# Designing a nanobody against aspartate 1-decarboxylase

The target is aspartate 1-decarboxylase from Rhodospirillales.

Target sequence: MIMRSVMAVKLHGLCVTRCELLYSGSITLPPPIMESAQLSYGDMVSIYNFNNGARYDTYVIEGSDDKTIGINGPSARLCYKGDRIVVAQYVVTDEKINPRVLFFDDQNREVEFESVF

Starting nanobody, numbered sequentially along the chain: QVKLEESGGGLVQAGGSLRLSCAASGRTEIIILMGWFRQTPGKERELVAAIFLDDGSTHYADSVKGRFTISRDNAKSTVYLQMNSLKPEDTAVYYCAAVDLIRRESYWGPGTQVTVSS

Co-folded model of the target and the binder:
């Protein structure tokens, strides 16, 4: 049995709406996005920033509204409001899984992949 | 601005193979996603395959999984679509597309005809 780290979730093109230095390290995600992605409070995720190339890991916390994408804690120094990011979850498993890849417009609403084009 | 140009289309018998190429020129450093769409007359354009240039991950339409492979050559700013085990229903005009996600801009090639005969 070989356990591999595989991508389970990729949230492509989220727009950062808030950077909050004076919080515990986390990313705030809207509940609808967490539900679509099947992400839970406390899940570890990797963040990739298109605007500046930053890459870092953090934990998911649930937001109170449908729109806030918050980078909290020291990682707030690695982003500006308006930056475009990827949020990826990797899991360790011996199963083959199809990653859930979700796409977003500039209002952080989930859209069909074809409409990204 | 980015310009895309497809090549490699043509006539092939069912069961055969073709490789399409899409060469990108201009400000290609802003492109993070490229893909292939196809369209038959009277139908909407449909996604065939896509590749994310940031990590190389790929996405395929169910109808082509296992038969088509998308790949890239970053040094040449070129994306390829290897089409194997072709069927008459794969007959279409194939379009290359590229996306600048930061600026929310899309670029399309003029298309290349693929015809698969029985």
């Amino acid at each position: 049995m070989i356990m591999r780290s595989v991508m389970a979730v990729k949230l492509h093109g989220l727009c950062v709406t808030r950077c909050e230095l004076l919080y515990s390290g986390s990313i705030t995600l809207p509940p609808p996005i967490m539900e679509s992605a099947q992400l839970s409070y406390g899940d570890m995720v990797s963040i990739y920033n298109f605007n500046n190339g930053a890459r870092y890991d953090t934990y998911v916390i649930e937001g109170s509204d449908d729109k806030t994408i918050g980078i909290n804690g020291p990682s707030a120094r690695l982003c500006y409001k308006g930056d475009r990011i990827v949020v990826a979850q990797y899991v360790v498993t011996d199963e083959k899984i199809n990653p859930r890849v979700l796409f977003f417009d500039d209002q952080n609403r989930e859209v069909e992949f074809e409409s990204v084009f | 601005q980015v310009k895309l140009e497809e090549s490699g289309g043509g006539l092939v018998q069912a069961g055969g193979s073709l490789r399409l190429s899409c060469a990108a020129s201009g400000r290609t450093e802003i492109i993070i996603l490229m893909g292939w769409f196809r369209q038959t007359p009277g139908k909407e354009r449909e996604l065939v395959a896509a590749i994310f240039l940031d990590d190389g991950s790929t996405h395929y339409a169910d109808s082509v999984k296992g038969r088509f492979t998308i790949s890239r050559d970053n040094a040449k700013s070129t994306v390829y679509l290897q089409m194997n085990s072709l069927k008459p229903e794969d007959t279409a005009v194939y379009y290359c597309a590229a996306v600048d996600l930061i600026r929310r801009e899309s670029y399309w090639g003029p298309g290349t005809q693929v015809t698969v005969s029985s």

All structures and changes in binding described here are computational predictions, not experimental observations.

1. The swap H59W, in the nanobody's CDR2, ranks about level with the starting design. Histidine rests against the target's F113, and tryptophan does the same, while the binder's L47 picks up a contact with target F117. Either ring seems an adequate partner for F113, with no evident return on the extra size. The starting design remains the current lead.

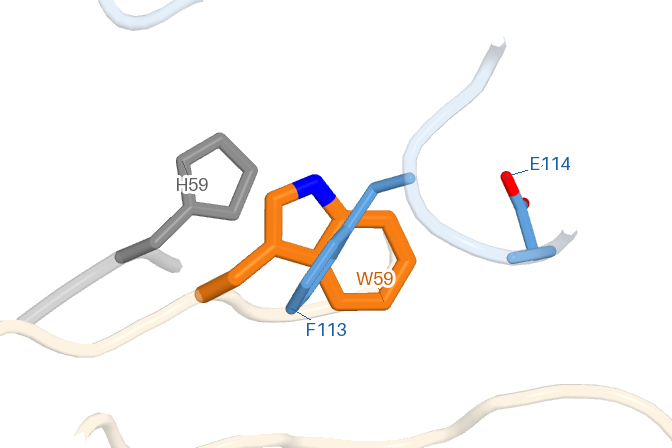
H59W beside target F113 and E114, with the old side chain in gray, the new one in orange and target residues in blue. Dashes in these pictures mark polar contacts in a single prediction; a bond that most other predictions lack is treated as absent in the text.

2. A50G, also in CDR2, is predicted to improve binding. The alanine's methyl group lies against target F113, which glycine hardly reaches, and the binder's L33 gains a contact with target V116. Giving up a contact can therefore pay. One reading is that removing the methyl lets the target's F113–F117 helical stretch settle more comfortably against the surrounding binder residues. This variant becomes the current lead.

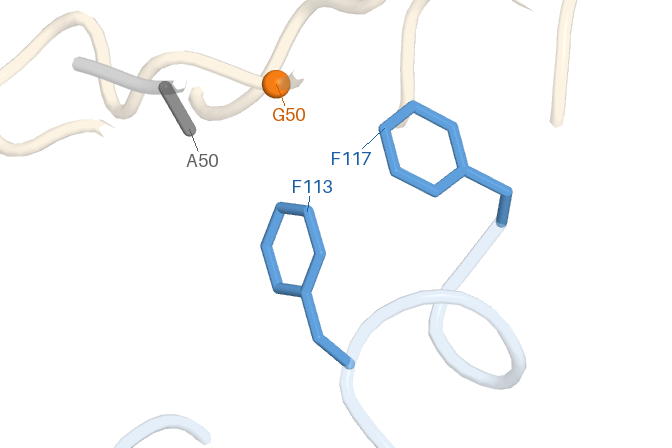
A50G shown with target F113 and F117.

3. With S106Y in CDR3, the design ranks far worse than the current lead. The small serine only grazes target V116 and F117, and with tyrosine the complex has no reliable predicted pose. An aromatic ring might seem a natural partner for those hydrophobic residues, but a light contact does not imply an empty pocket, and there may be no room for one. S106 stays.

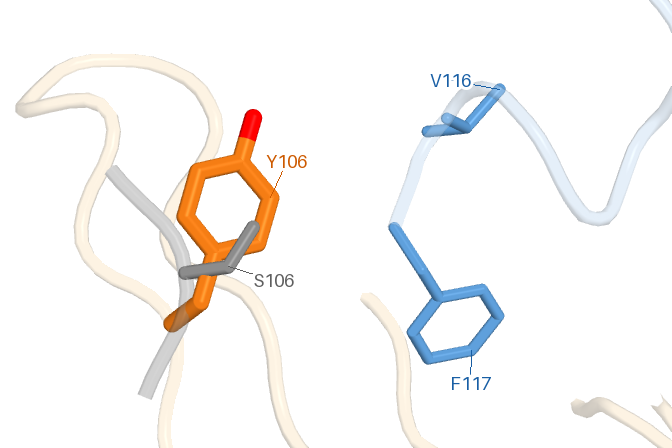
S106Y near target V116 and F117.

4. I32L, in CDR1, leaves predicted binding essentially unchanged. Isoleucine leans on target F50, and so does leucine. The two have the same size and similar hydrophobicity, so this contact appears indifferent to where the side chain branches. The swap is not carried forward.

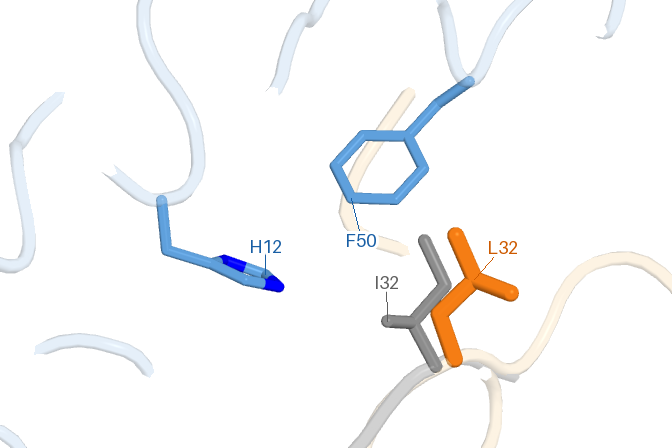
I32L with target H12 and F50.

5. The CDR1 swap G35Y underperforms in silico by a wide margin. Glycine makes only a glancing contact with target F117, and the tyrosine variant cannot be placed on the target with confidence. As in step 3, a large ring replaces a small residue beside F117. The likely explanation is that the target's phenylalanine needs the space that glycine leaves open. The current lead keeps G35.

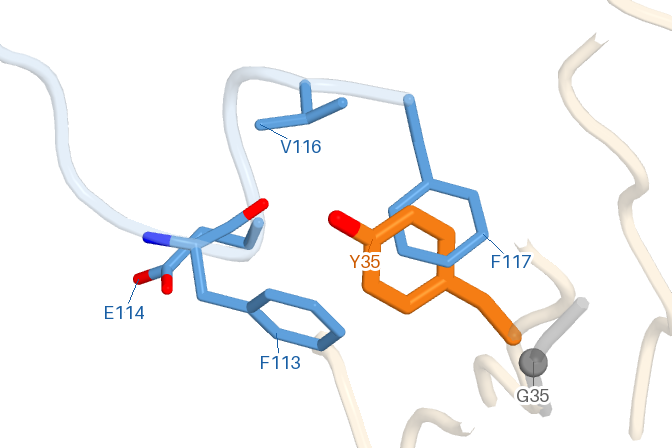
G35Y, laid onto the earlier design's pose, with target F113, E114, V116 and F117.

6. D54M, in CDR2, is predicted to impair binding. In the current lead, the aspartate forms a salt bridge with target K10. Methionine is uncharged and cannot replace that pairing, and the variant's pose is uncertain, so its new contacts cannot be read. The result suggests that a negative charge facing this lysine is worth more than a flexible hydrophobic chain. D54 is retained.

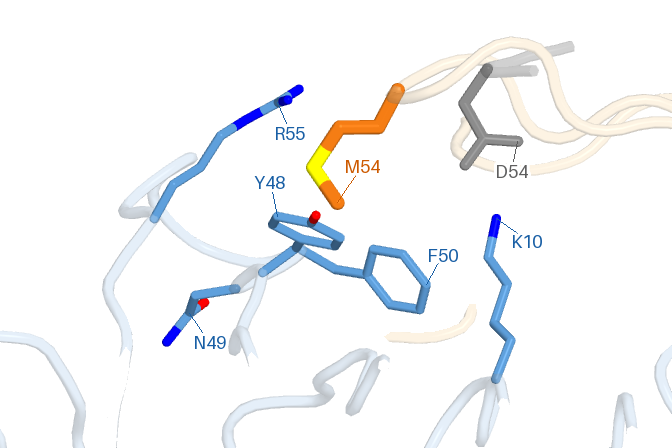
D54M among target K10, Y48, N49, F50 and R55.

7. M34V in CDR1 ranks neither better nor worse. Methionine and valine both make only marginal contact with target F117. In nanobodies this position usually points into the domain's own core, which would explain why exchanging one hydrophobic residue for another matters little at the interface. The current lead is unchanged.

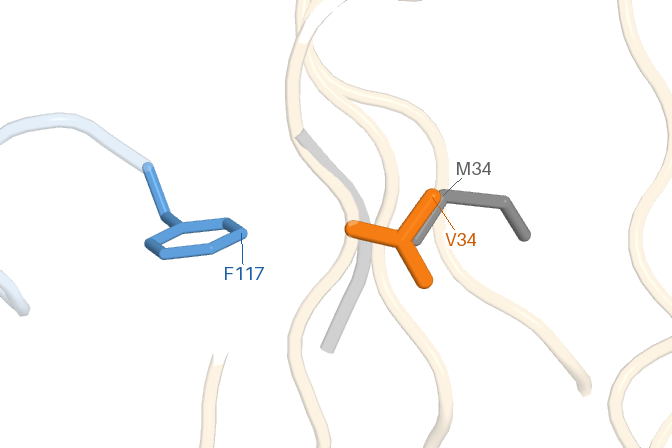
M34V alongside target F117.

8. This step combines I32A in CDR1 with S106D in CDR3, and the pair ranks worse. Alanine loses the contact that isoleucine makes with target F50. The binder's new aspartate lies against target F117, where serine only brushes the surface, but this puts a charge next to a nonpolar ring. The lost contact, the poorly matched charge or both could be responsible, and the step cannot separate them. Neither swap is kept.

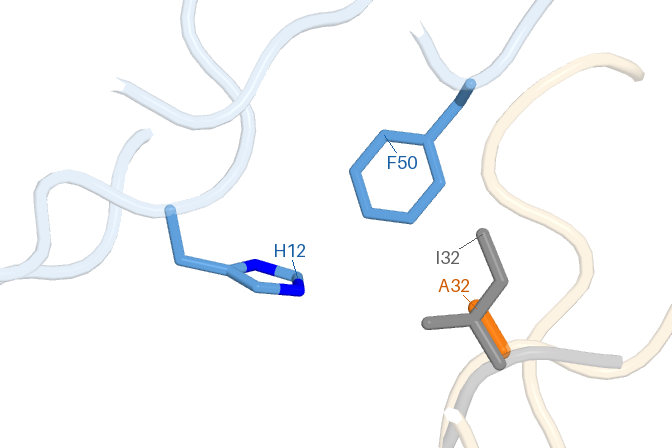
I32A shown with target H12 and F50.

9. Two CDR3 swaps, V99W and I102Q, together are predicted to bind far worse. In the current lead, V99 meets target F117, while I102 lies across target F50 and N51. The variant yields no dependable pose. Tryptophan may crowd F117, and glutamine offers F50 a more polar surface than isoleucine does, but both explanations are inferences and neither swap is tested alone. Both are dropped.

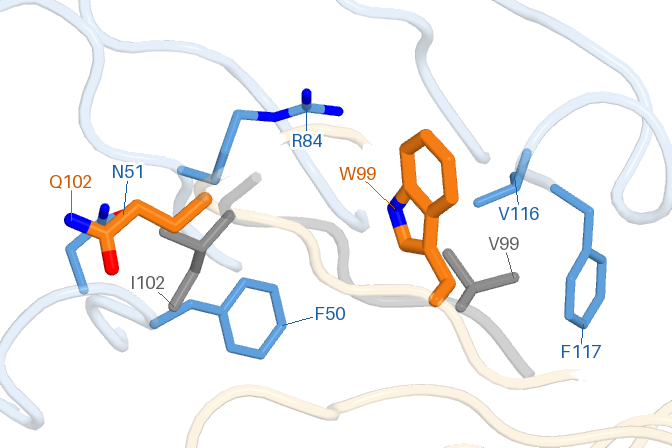
V99W and I102Q with target F50, N51, R84, V116 and F117.

10. Pairing L33G in CDR1 with A97D in CDR3 also ranks far worse. L33 spans target F113, V116 and F117, and A97 sits against F117. After the swaps, no trustworthy arrangement of the two proteins emerges. Glycine removes a hydrophobic side chain from the middle of this patch, and aspartate brings a charge to a spot probably shielded from water. Either could be costly, and the current lead keeps both original residues.

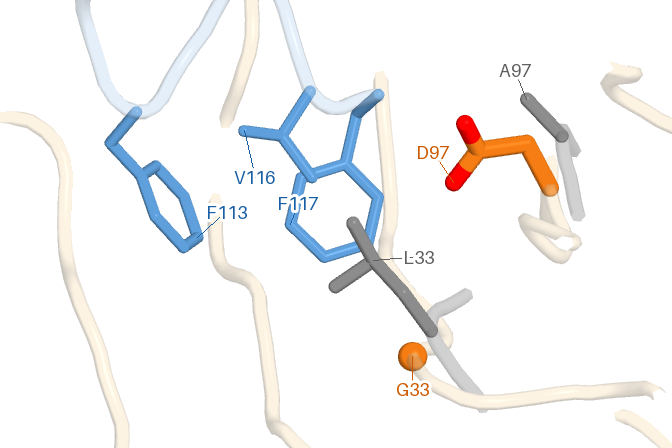
L33G and A97D beside target F113, V116 and F117.

11. The CDR2 swap F52L outperforms the current lead in silico. Phenylalanine contacts target H12, F103 and F113, whereas leucine keeps the last two and lets go of H12. The binder's H59 now reaches target F103, and its L33 loses contact with target F117. This exchange of contacts does not by itself explain the gain, though a smaller, more flexible hydrophobic residue may fit better among the target's rings. The variant, carrying A50G and F52L, is the new current lead.

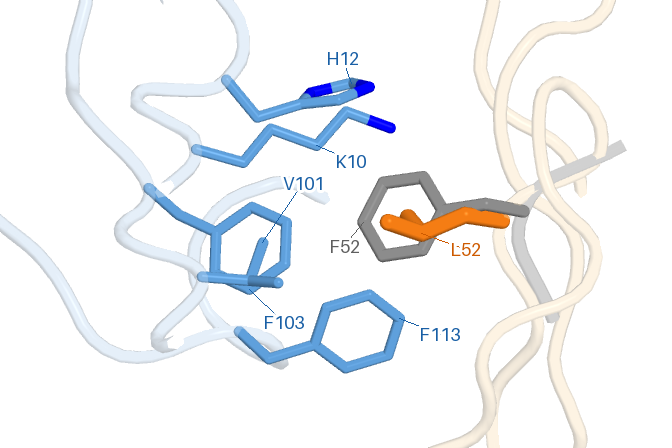
F52L surrounded by target K10, H12, V101, F103 and F113.

12. G50A in CDR2 together with R103S in CDR3 is predicted to impair binding severely. The restored alanine presses against target F113 and F117, while binder position 103 has no consistent target contact as either arginine or serine.

Contacts also shift elsewhere. The binder's L33 regains target F117, its L101 meets target H12, and its R104 trades contact with target D106 for a hydrogen bond to the backbone of target F104. Binder F37 loses target E114, and binder H59 loses target F103. The outcome agrees with the preference for glycine in step 2, but R103S may contribute too, perhaps by altering the shape of CDR3. Neither swap is adopted.

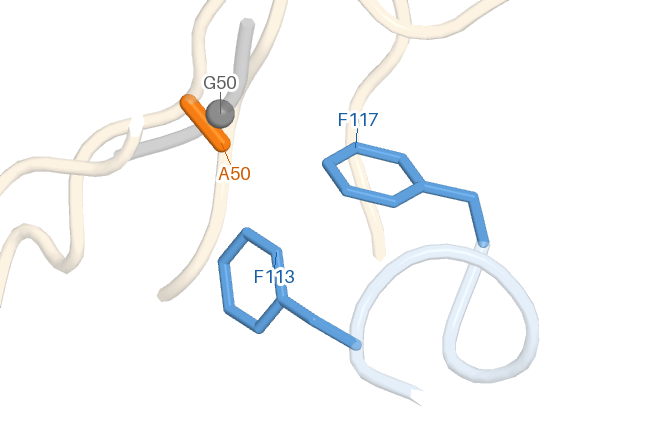
G50A with target F113 and F117.

13. I102F, alone in CDR3, ranks worse. Isoleucine contacts target F50 and N51, but phenylalanine finds no stable partner on the target. A new contact between binder S106 and target F117 does not make up the difference. Hydrophobicity alone is apparently not enough here, and the compact, branched shape of isoleucine seems to fit where a flat ring does not. I102 stays.

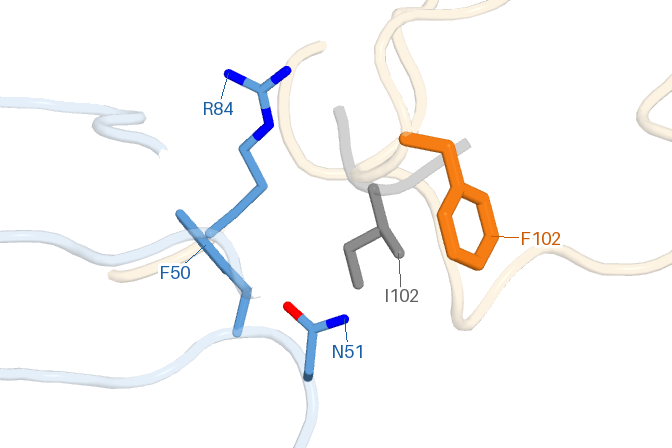
I102F near target F50, N51 and R84.

14. With I32N in CDR1 and S57F in CDR2, the design is predicted to bind far better. Asparagine keeps only a faint contact with target F50, where isoleucine rested against the ring. S57 has no persistent target contact in the current lead, whereas phenylalanine reaches target V101. Elsewhere, binder L33 recovers target F117, binder L52 meets target K10, and the backbone of binder L101 forms a hydrogen bond with target R84. Binder H59 gives up target F103.

Covering V101 with a hydrophobic ring is a plausible source of the gain, but neither swap is tested alone, so the credit belongs to the pair. The step does show that a large hydrophobic residue at position 32 is not essential in this setting. Both swaps enter the current lead.

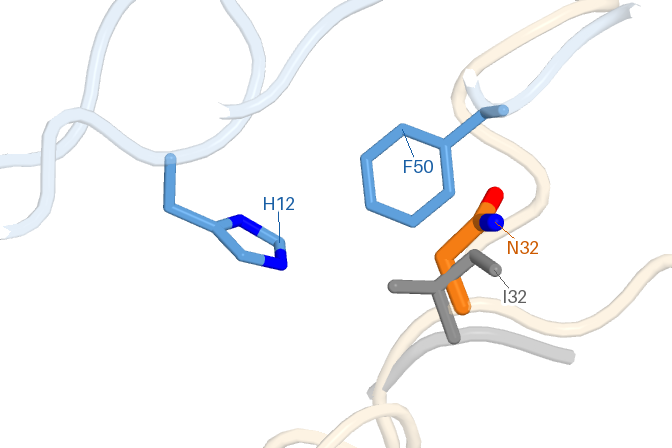
I32N beside target H12 and F50.

15. H59W, now tried on this later design, makes no appreciable difference to the ranking. Tryptophan again takes over histidine's contact with target F113. Binder L47 gains target F117 and binder L52 gains target F113, while binder L101 loses its packing against target R84. The same result on two backgrounds suggests that position 59 tolerates the larger ring without benefiting from it. H59 remains.

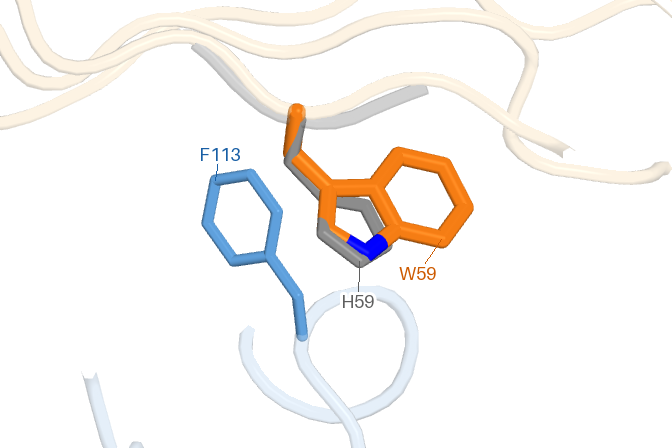
H59W next to target F113.

16. L33A in CDR1 combined with I102Y in CDR3 underperforms heavily in silico. Leucine covers target F113, V116 and F117, whereas alanine just skims the last two. Tyrosine keeps isoleucine's contact with target N51 but loses F50.

Around them, binder N32, L52 and L101 gain target F50, F113 and H12, respectively. However, L52 loses target K10, L101 no longer packs against target R84, and binder W108 parts from target F117. The variant seems to weaken two hydrophobic anchors at once, consistent with steps 10 and 13, although the blame cannot be divided between the swaps. Both are discarded.

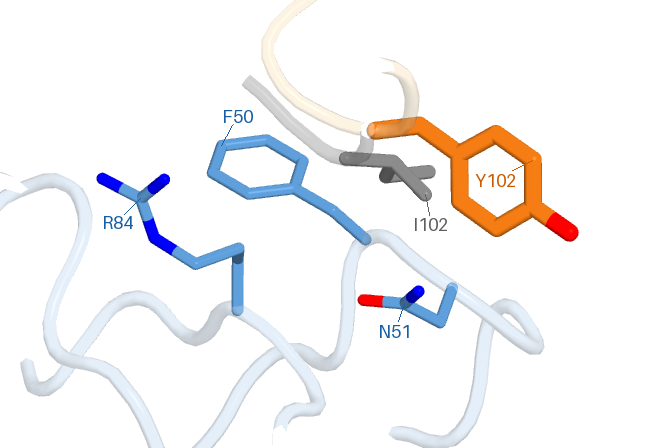
I102Y with target F50, N51 and R84.

The best design overall is the one from step 14. It carries I32N, A50G, F52L and S57F, ranks far better than the starting nanobody, and has a confidently predicted interface.

Final sequence: QVKLEESGGGLVQAGGSLRLSCAASGRTEIINLMGWFRQTPGKERELVAGILLDDGFTHYADSVKGRFTISRDNAKSTVYLQMNSLKPEDTAVYYCAAVDLIRRESYWGPGTQVTVSS

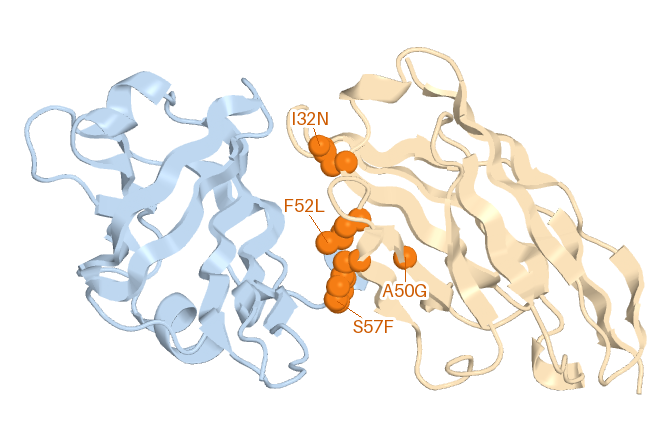
The whole final complex, with the target in pale blue, the binder in pale orange and the side chains that differ from the start as orange spheres.

The predictions favor a close-fitting, largely hydrophobic surface for the target's helical F113, V116 and F117. Binder L33, A97 and V99 supply it, together with H59 and the framework residues F37, L47 and W108. Leaving space appears equally important: glycine is favored over alanine at binder position 50, and tyrosine at 35 or 106 ranks far worse. Designs that shrink L33, enlarge V99 or put aspartate at 97 or 106 also fare poorly, though each of these changes is seen only with a second swap.

Around target K10, H12, V101 and F103, the predictions favor a mix of charge and hydrophobic packing. Binder D54 and D55 form salt bridges with K10, and replacing D54 with methionine is disfavored. Leucine is preferred to phenylalanine at binder position 52, and F57, introduced together with N32, covers V101.

At target F50, N51 and R84, the favored design uses aliphatic side chains from CDR3. Binder L101 contacts F50 and hydrogen-bonds through its backbone to R84, and I102 lies against F50 and N51, a place where an aromatic ring is best avoided. Nearby, binder R104 pairs with target D106 despite sitting close to the like-charged R84. Overall, the predictions favor moderately sized hydrophobic residues against the target's phenylalanines, acidic partners for K10, and no added bulk around F117.